# Side-chain replacements in a minibinder for a Rubrobacter methyltransferase

The target is methyltransferase type 11 from Rubrobacter.

Target sequence: MGTPGERAVGEHYGREGLEERISAALRSAGADPLAPSVEELHAVDQLHTRGVRATLELAELAGASPGERVLDVGGGLGGPARILASRFGCRVVVLDVTEEFCRVGALLTARAGLGERVLFRHGSALEIPFPDASFDLAWTQHSTMNIPDKDRLYREIHRVLKPGGRLAMHEILAGPSGPPRRFPLPWAASPALSHLLPPNRMRASLSRAGLRELAWSDVTPQTAEWLKTRSSGRPSGPPPEAFANLLLSIREGRATAVQALLERPEAQLDGNGSR

Starting binder: MAKDMTDKELLKYLKENPDKPDVEWNEVGQEIFTRHQMDLGDLFELFELIKKASAGKLTPEEEKRYKDFLKNIEED

A model of the two together, with the target as the first chain:
């Protein structure tokens, strides 16, 4: 039991569930929580740096196309998934380890009219519950920073991608001065929960998993600029101090941001064929 | 809850709620996928066919495909 002040604050906010907090935020933004548009949901569902802009940039980099099957690994409330479905015509499965995100994400998706195009699966990225070669595109957007076993993660992503399928990633990595020292961060309350790799080790893990790099863009300056204008957290997101700590970590050379595209190569025809 | 439903109950739920996907819709669809080891593309196709059927917009080829889906799922 906390102090009286902590109990009073906890009783005021801690008894409201995630759905209620999101509904309140939608009403405050002028939307009907029972029938929001996808665009209205952007106020509450972009749980990554640079919001919708970053998602659109990554989708264009990936060449996201109508009818493609996408696995959004660690996709939270489904913000990027709903953009991929509504603007790019994709069919998306959101995989997330947080059951409440899956439940609320499915609810928001249904209310936005996309329930047949965006599905939610509660599960682990380290044991993806889908058969080999199920997806044209895998998507990670600020979802790997808590995962220590990057090799297992990327082996599973490779496994579920079709040959010729792609991984689009938008992630925070460690900087040249080492990992962040300031906590909380948006993905981690403490150092024990943060597992950033520097770019060279991240690339090595991707390569060991058999993913071939097609593009790699350092978006750290754009991320830092965006963070300068952040003044409040989202209902489902990290506290405001976590964003300030991320900006300071970037300035200290201890965090970077990347957008990248990788490919599971096409199946080899035989040893004599051209690849 | 979806795990306790028969195949007929799962399909009935989807057919009765073609325009109102909700949390149970998501669970029902994934239970069909898992129970019948469906290709993911087939699951999304089934969803499209259910929606077209409710709107009376199936072509003859789509109607045959849809009936085959329903038969295979209900017969296990």

All structures and binding effects here are model predictions, and experiments might show something different.

## The binder's loops and helix 2

The first candidate combines Pro21→Val and Asp39→Leu, both in binder loops. Pro21 rests against the target's Gly115, and Asp39 forms a salt bridge with the target's Arg69. Under these replacements, the interface is predicted to become weaker. No reliable bound structure emerges. Leucine cannot pair with arginine's charge, a plausible cost, though Val21 may also contribute. The starting binder remains the parent sequence, the best design so far, on which each candidate is built.

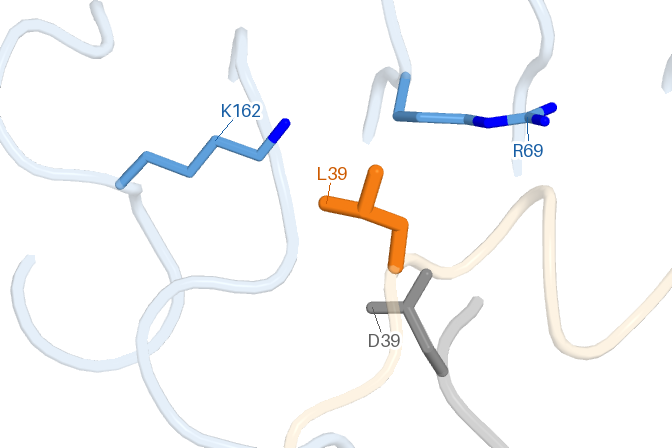
Asp39→Leu near the target's Arg69 and Lys162, with the old side chain gray, the new one orange and target residues blue. These views use one predicted model apiece and draw its polar contacts as dashes; a bond that most other predictions lack is treated as absent in the text.

Next come Pro21→Met and Asn26→His. In helix 2, Asn26 hydrogen-bonds to the backbone of the target's Phe120. The pair seems to enhance predicted affinity greatly. Met21 lies against target Gly115 and Glu116, while His26 bonds to the backbones of both Gly115 and Phe120 and leans on Leu119. With a nitrogen on either side of its ring, histidine may suit this span, although the gain belongs to both replacements together. This candidate becomes the parent sequence.

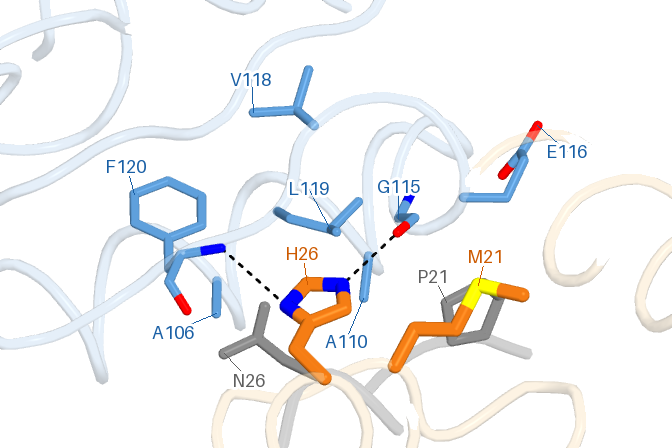
Asn26→His and Pro21→Met beside target Gly115, Glu116, Leu119 and Phe120.

## Helix 3 and the target's strands

His26→Pro alters that backbone-bonding residue, and Phe44→Lys alters a helix 3 ring lying against target Arg91, Val92, Val93, Arg117 and Leu119. Once they are introduced, the design is expected to bind far more weakly, and it has no dependable placement. Proline tends to disrupt helices, and lysine would bring positive charge between arginines, so either could be responsible.

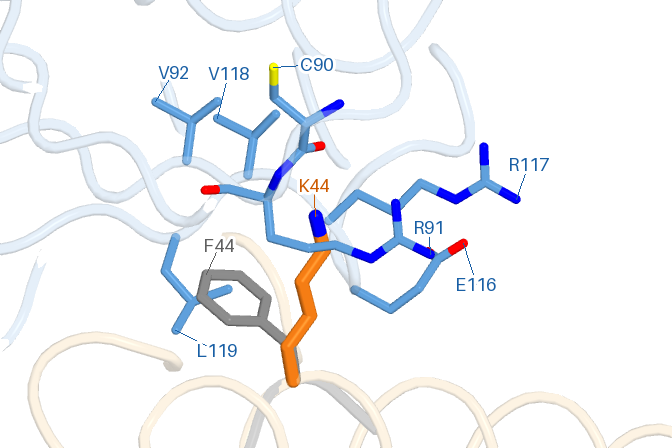
Phe44→Lys, laid onto the parent's pose, near target Arg91, Val92, Arg117 and Leu119.

Another candidate pairs His26→Asp with Leu40→Ile, where the binder's leucine touches target Arg69 and Phe135. Its modelled binding is far weaker than the parent's, and its position on the target is uncertain. Aspartate normally cannot donate hydrogen bonds to backbone carbonyls, which may matter more than the modest reshaping at position 40.

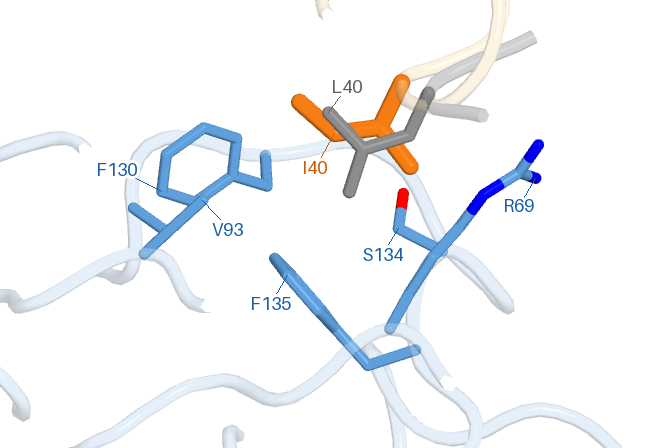
Leu40→Ile among target Arg69, Val93, Phe130 and Phe135.

Leu43→Ile and Phe47→Leu both fall in helix 3. Leu43 only grazes the target's Leu119, while Phe47 covers Leu119 and Glu116. Predicted binding moves sharply downward, with no trustworthy complex to inspect. A smaller side chain at 47 may cover too little, and isoleucine's early branch may fit poorly at 43.

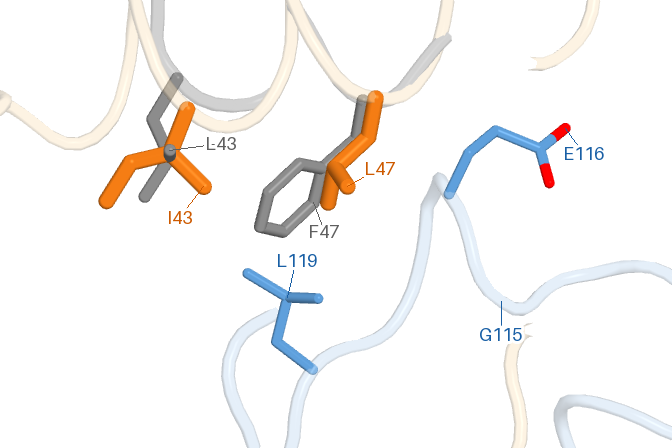
Phe47→Leu and Leu43→Ile near target Gly115, Glu116 and Leu119.

Leu40→Val shortens the residue beside target Arg69 and Phe135, and Glu48→Leu replaces one that forms a salt bridge with target Arg91 and touches Glu116. Under this pair, the computed interface becomes weaker. Val40 keeps its neighbors and adds Phe130, but Leu48 merely brushes Glu116, and the binder's Lys51 loses a hydrogen bond to the target's Gly113 backbone. The missing polar links probably outweigh the added packing.

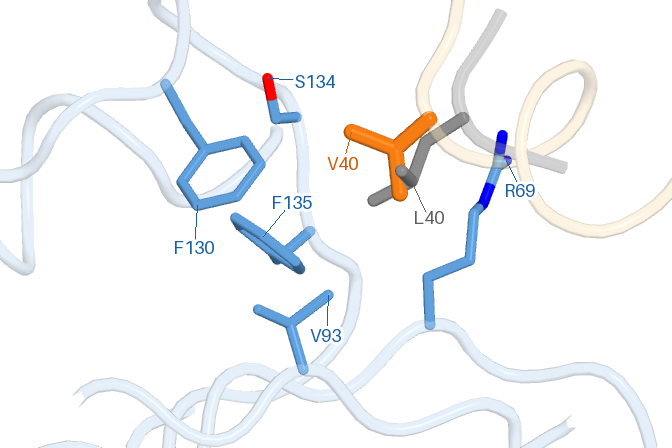
Leu40→Val among target Arg69, Phe130 and Phe135.

Leu40→Met and Phe47→Met put flexible chains at the contacts with target Arg69 and Phe135 and with Glu116 and Leu119, respectively. They seem to diminish predicted affinity greatly, leaving the binding mode unresolved. Methionine is hydrophobic too, so shape and rigidity may be what is missing.

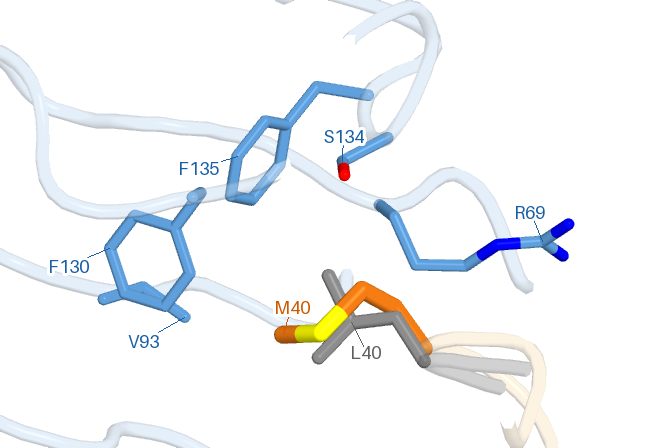
Leu40→Met near target Arg69, Val93 and Phe135.

Leu43→Arg changes the light contact with target Leu119, and Phe44→Met changes the ring spanning Arg91 to Leu119. With both introduced, the design becomes a much weaker binder in the model and finds no convincing position. Added positive charge near an arginine-rich surface could hurt, as could losing the flat ring.

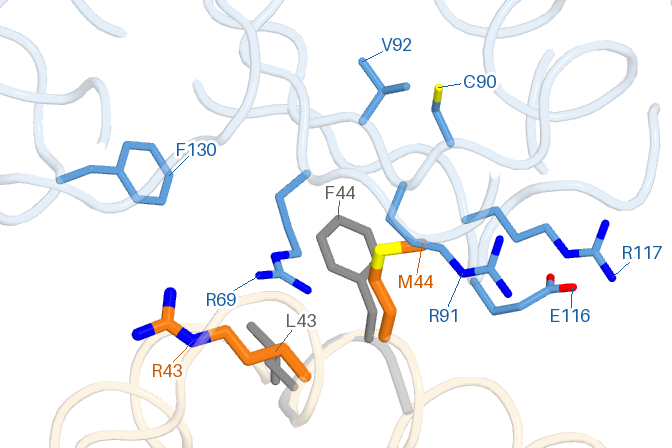
Phe44→Met and Leu43→Arg, laid onto the parent's pose, near target Arg69, Arg91 and Arg117.

## Helices 2 and 3 around the target's Leu119

His26→Gln comes with Lys51→Met. His26 links the target's Gly115 and Phe120 backbones, while Lys51, in helix 3, bonds to the Gly113 backbone and forms a salt bridge with Glu116. This candidate's predicted binding is weaker than the parent's. Gln26 retains Phe120 and Leu119 but lets go of Gly115, and Met51 only skims Glu116. Both replacements loosen ties to the same target loop, a likely explanation.

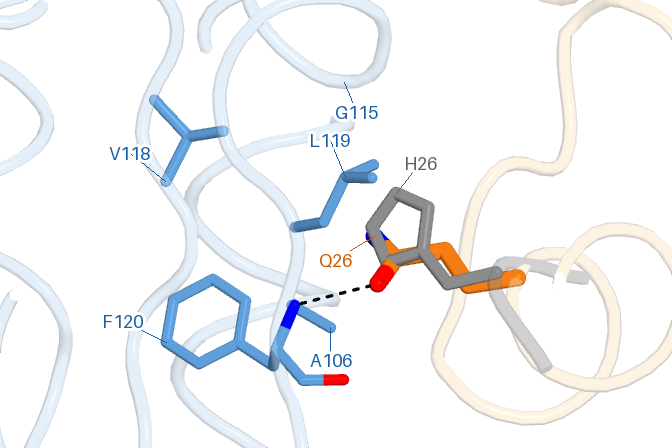
His26→Gln near target Gly115, Leu119 and Phe120.

Gln30→Phe is combined with Leu40→Ile. In helix 2, Gln30 hydrogen-bonds to target Arg121, while Leu40 sits against Arg69 and Phe135. Predicted binding moves sharply upward. Phe30 spreads over target Val93, Leu119, Arg121 and Phe130, and Ile40 adds Val93 and Ser134 to its neighbors. Covering this largely nonpolar patch appears to be worth more than the surrendered hydrogen bond, though neither replacement can claim the gain alone. Ile40's presence here also points to Asp26 as the problem in their earlier pairing. Both replacements enter the parent sequence.

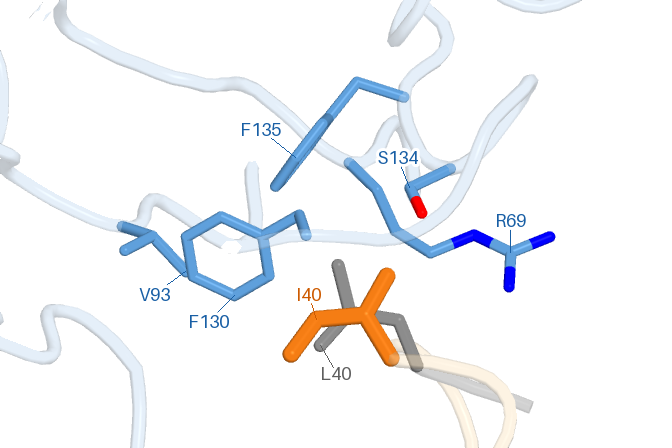
Leu40→Ile beside target Arg69, Val93, Ser134 and Phe135.

Phe44→Tyr and Phe47→Tyr add a hydroxyl to each helix 3 ring. Phe44 contacts target Arg91, Val92, Val93, Arg117 and Leu119, and Phe47 contacts Glu116 and Leu119. Under these replacements, the interface is expected to weaken. Tyr44 bonds to the Val92 and Arg117 backbones but leaves Val93, Tyr47 leaves Glu116, and the binder's Ile40 loses Phe135. Making room for hydroxyls may shift the helix, so new hydrogen bonds need not bring a net gain.

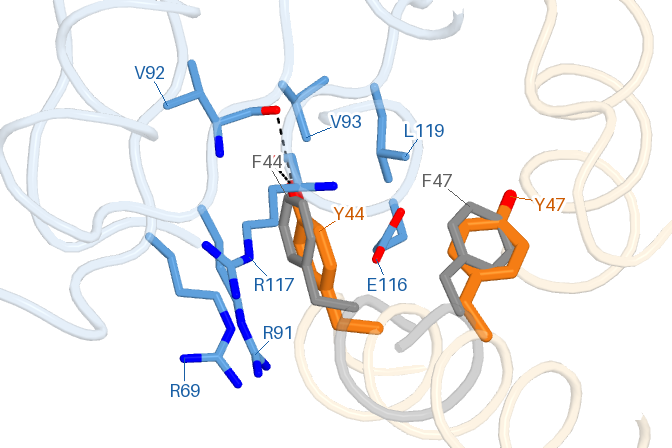
Phe44→Tyr and Phe47→Tyr near target Val92, Val93, Glu116 and Arg117.

His26→Gln, at the link between target Gly115 and Phe120, now joins Phe47→Met, at the contact with Glu116 and Leu119. The pair seems to diminish modelled affinity. Gln26 again misses Gly115, Met47 keeps only Leu119, and the binder's Lys51 releases Gly113. The hold on that target loop again appears to suffer.

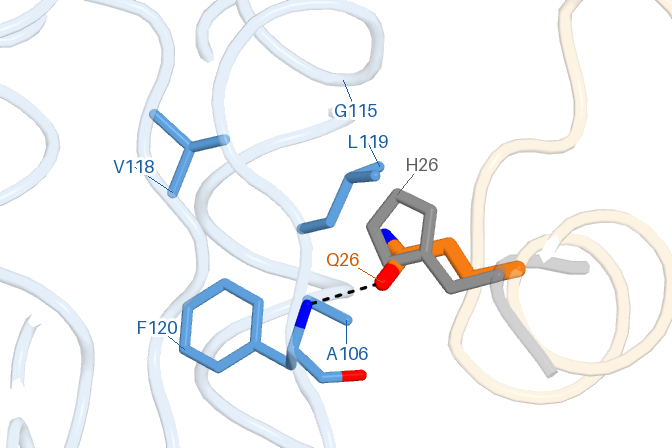
His26→Gln beside target Gly115, Val118 and Phe120.

His26→Thr shortens the same backbone-linking residue, and Lys51→Glu reverses the charge paired with target Glu116. Once both are in place, the design is predicted to be a far weaker binder. Thr26 hardly reaches Leu119 or Phe120, and Glu51 makes no lasting contact. Threonine is probably too short, while glutamate would repel Glu116.

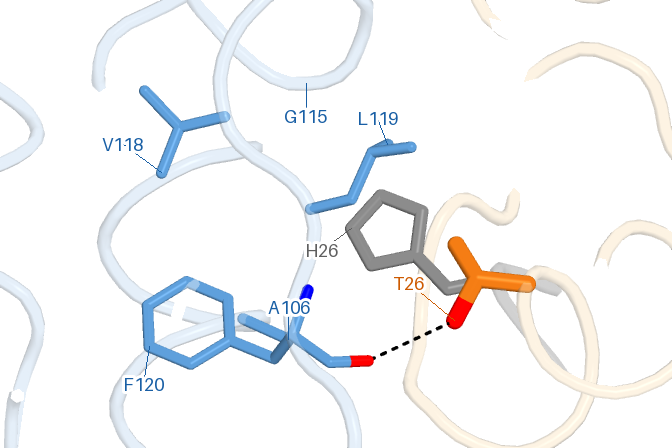
His26→Thr near target Gly115, Leu119 and Phe120.

## The target's Arg91 strand and its neighbors

Phe44→Leu and Phe47→Leu replace the rings that together cover target Arg91 to Val93, Glu116, Arg117 and Leu119. Computed binding is weaker than the parent's. Leu44 reaches only Arg91 and Leu119, and Leu47 only Leu119. Leucine preserves the nonpolar character but apparently lacks the breadth this surface needs.

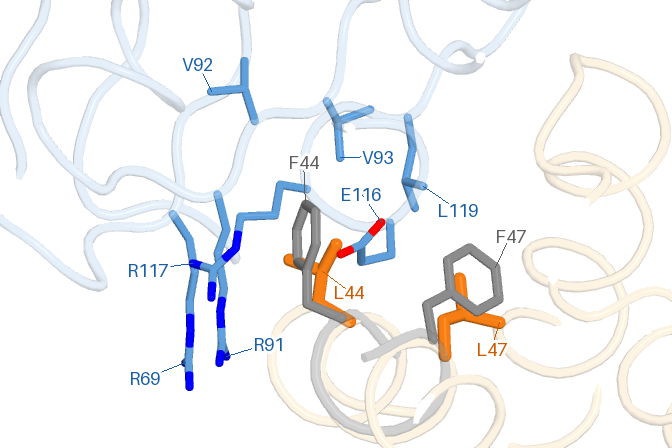
Phe44→Leu and Phe47→Leu near target Arg91, Val93, Glu116 and Leu119.

Val23→Ser changes a helix 2 residue nestled against Cys102 and Arg103 in a target helix, and Phe44→Tyr changes the ring over Arg91 to Val93. Predicted binding moves downward. Ser23 makes only glancing contacts. Tyr44 repeats its backbone bonds, but Val93 is again missed, the binder's Ile40 again leaves Phe135, and Glu48's salt bridge to Arg91 breaks. The recurring losses suggest that tyrosine disturbs packing here, though serine may share the cost.

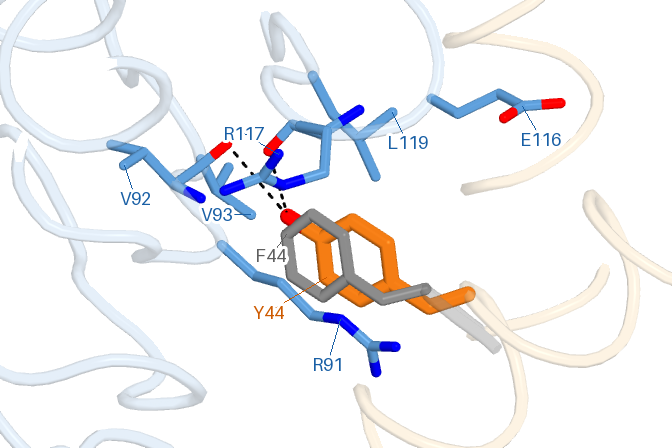
Phe44→Tyr among target Arg91, Val92, Val93 and Arg117.

Phe44→Asn and Glu48→Leu both act at target Arg91, which Phe44 lies against and Glu48 pairs with by charge. Under this combination, the modelled interface becomes much weaker. Asn44 touches only Arg91, and Leu48 only Glu116. A small polar residue probably leaves the nonpolar strand surface uncovered, with the lost salt bridge compounding the effect.

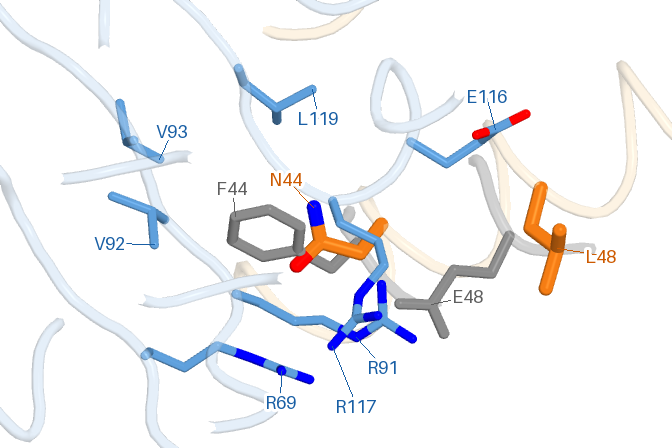
Phe44→Asn and Glu48→Leu near target Arg91, Val93, Glu116 and Leu119.

His26→Leu replaces the link to the target's Gly115 and Phe120 backbones, and Ile40→Tyr enlarges the residue among Arg69, Val93, Ser134 and Phe135. They seem to diminish predicted affinity greatly, and no reliable complex results. Leucine's side chain cannot hydrogen-bond and tyrosine may be too bulky, but their effects cannot be separated.

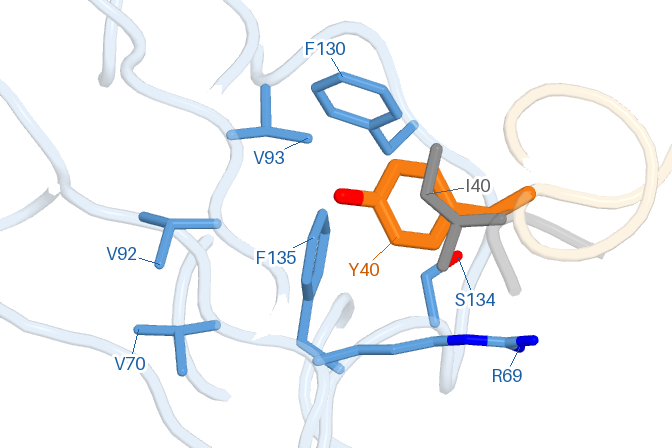
Ile40→Tyr near target Arg69, Val93, Ser134 and Phe135.

## The whole interface

The best design carries Pro21→Met, Asn26→His, Gln30→Phe and Leu40→Ile. It is predicted to bind far better than the starting binder, with a confidently modelled interface.

Final binder: MAKDMTDKELLKYLKENPDKMDVEWHEVGFEIFTRHQMDIGDLFELFELIKKASAGKLTPEEEKRYKDFLKNIEED

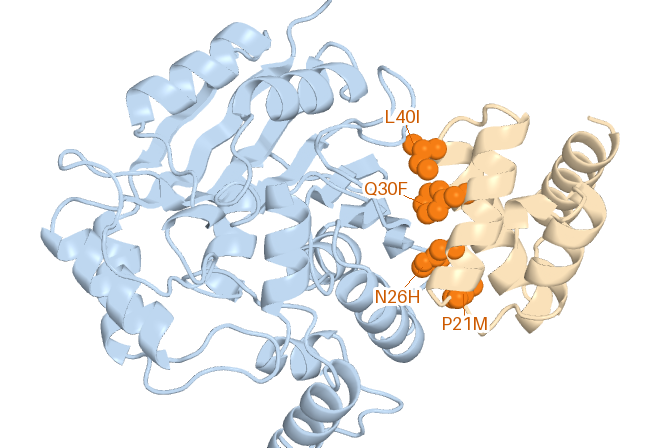
The final complex, with the target pale blue, the binder pale orange and side chains that differ from the start as orange spheres.

The predictions favor broad nonpolar coverage of the target around Val93, Leu119, Phe130 and Phe135. Phenylalanines at binder positions 30, 44 and 47 provide it, along with a compact isoleucine at 40 and the untested Phe33 against target Phe130 and Pro131. Met21 and Val23 extend the packing to the target's Gly115 loop and neighboring helix.

Around this core, the favored polar residues are histidine at 26, linking the target's Gly115 and Phe120 backbones, acids at 39 and 48 facing Arg69 and Arg91, and lysine at 51 facing Glu116. Since replacements came in pairs, each individual preference is an inference. Taken together, the predictions argue against exchanging His26, removing or reversing those charges, placing a bulky ring at 40, and shrinking or adding polarity to the rings at 44 and 47.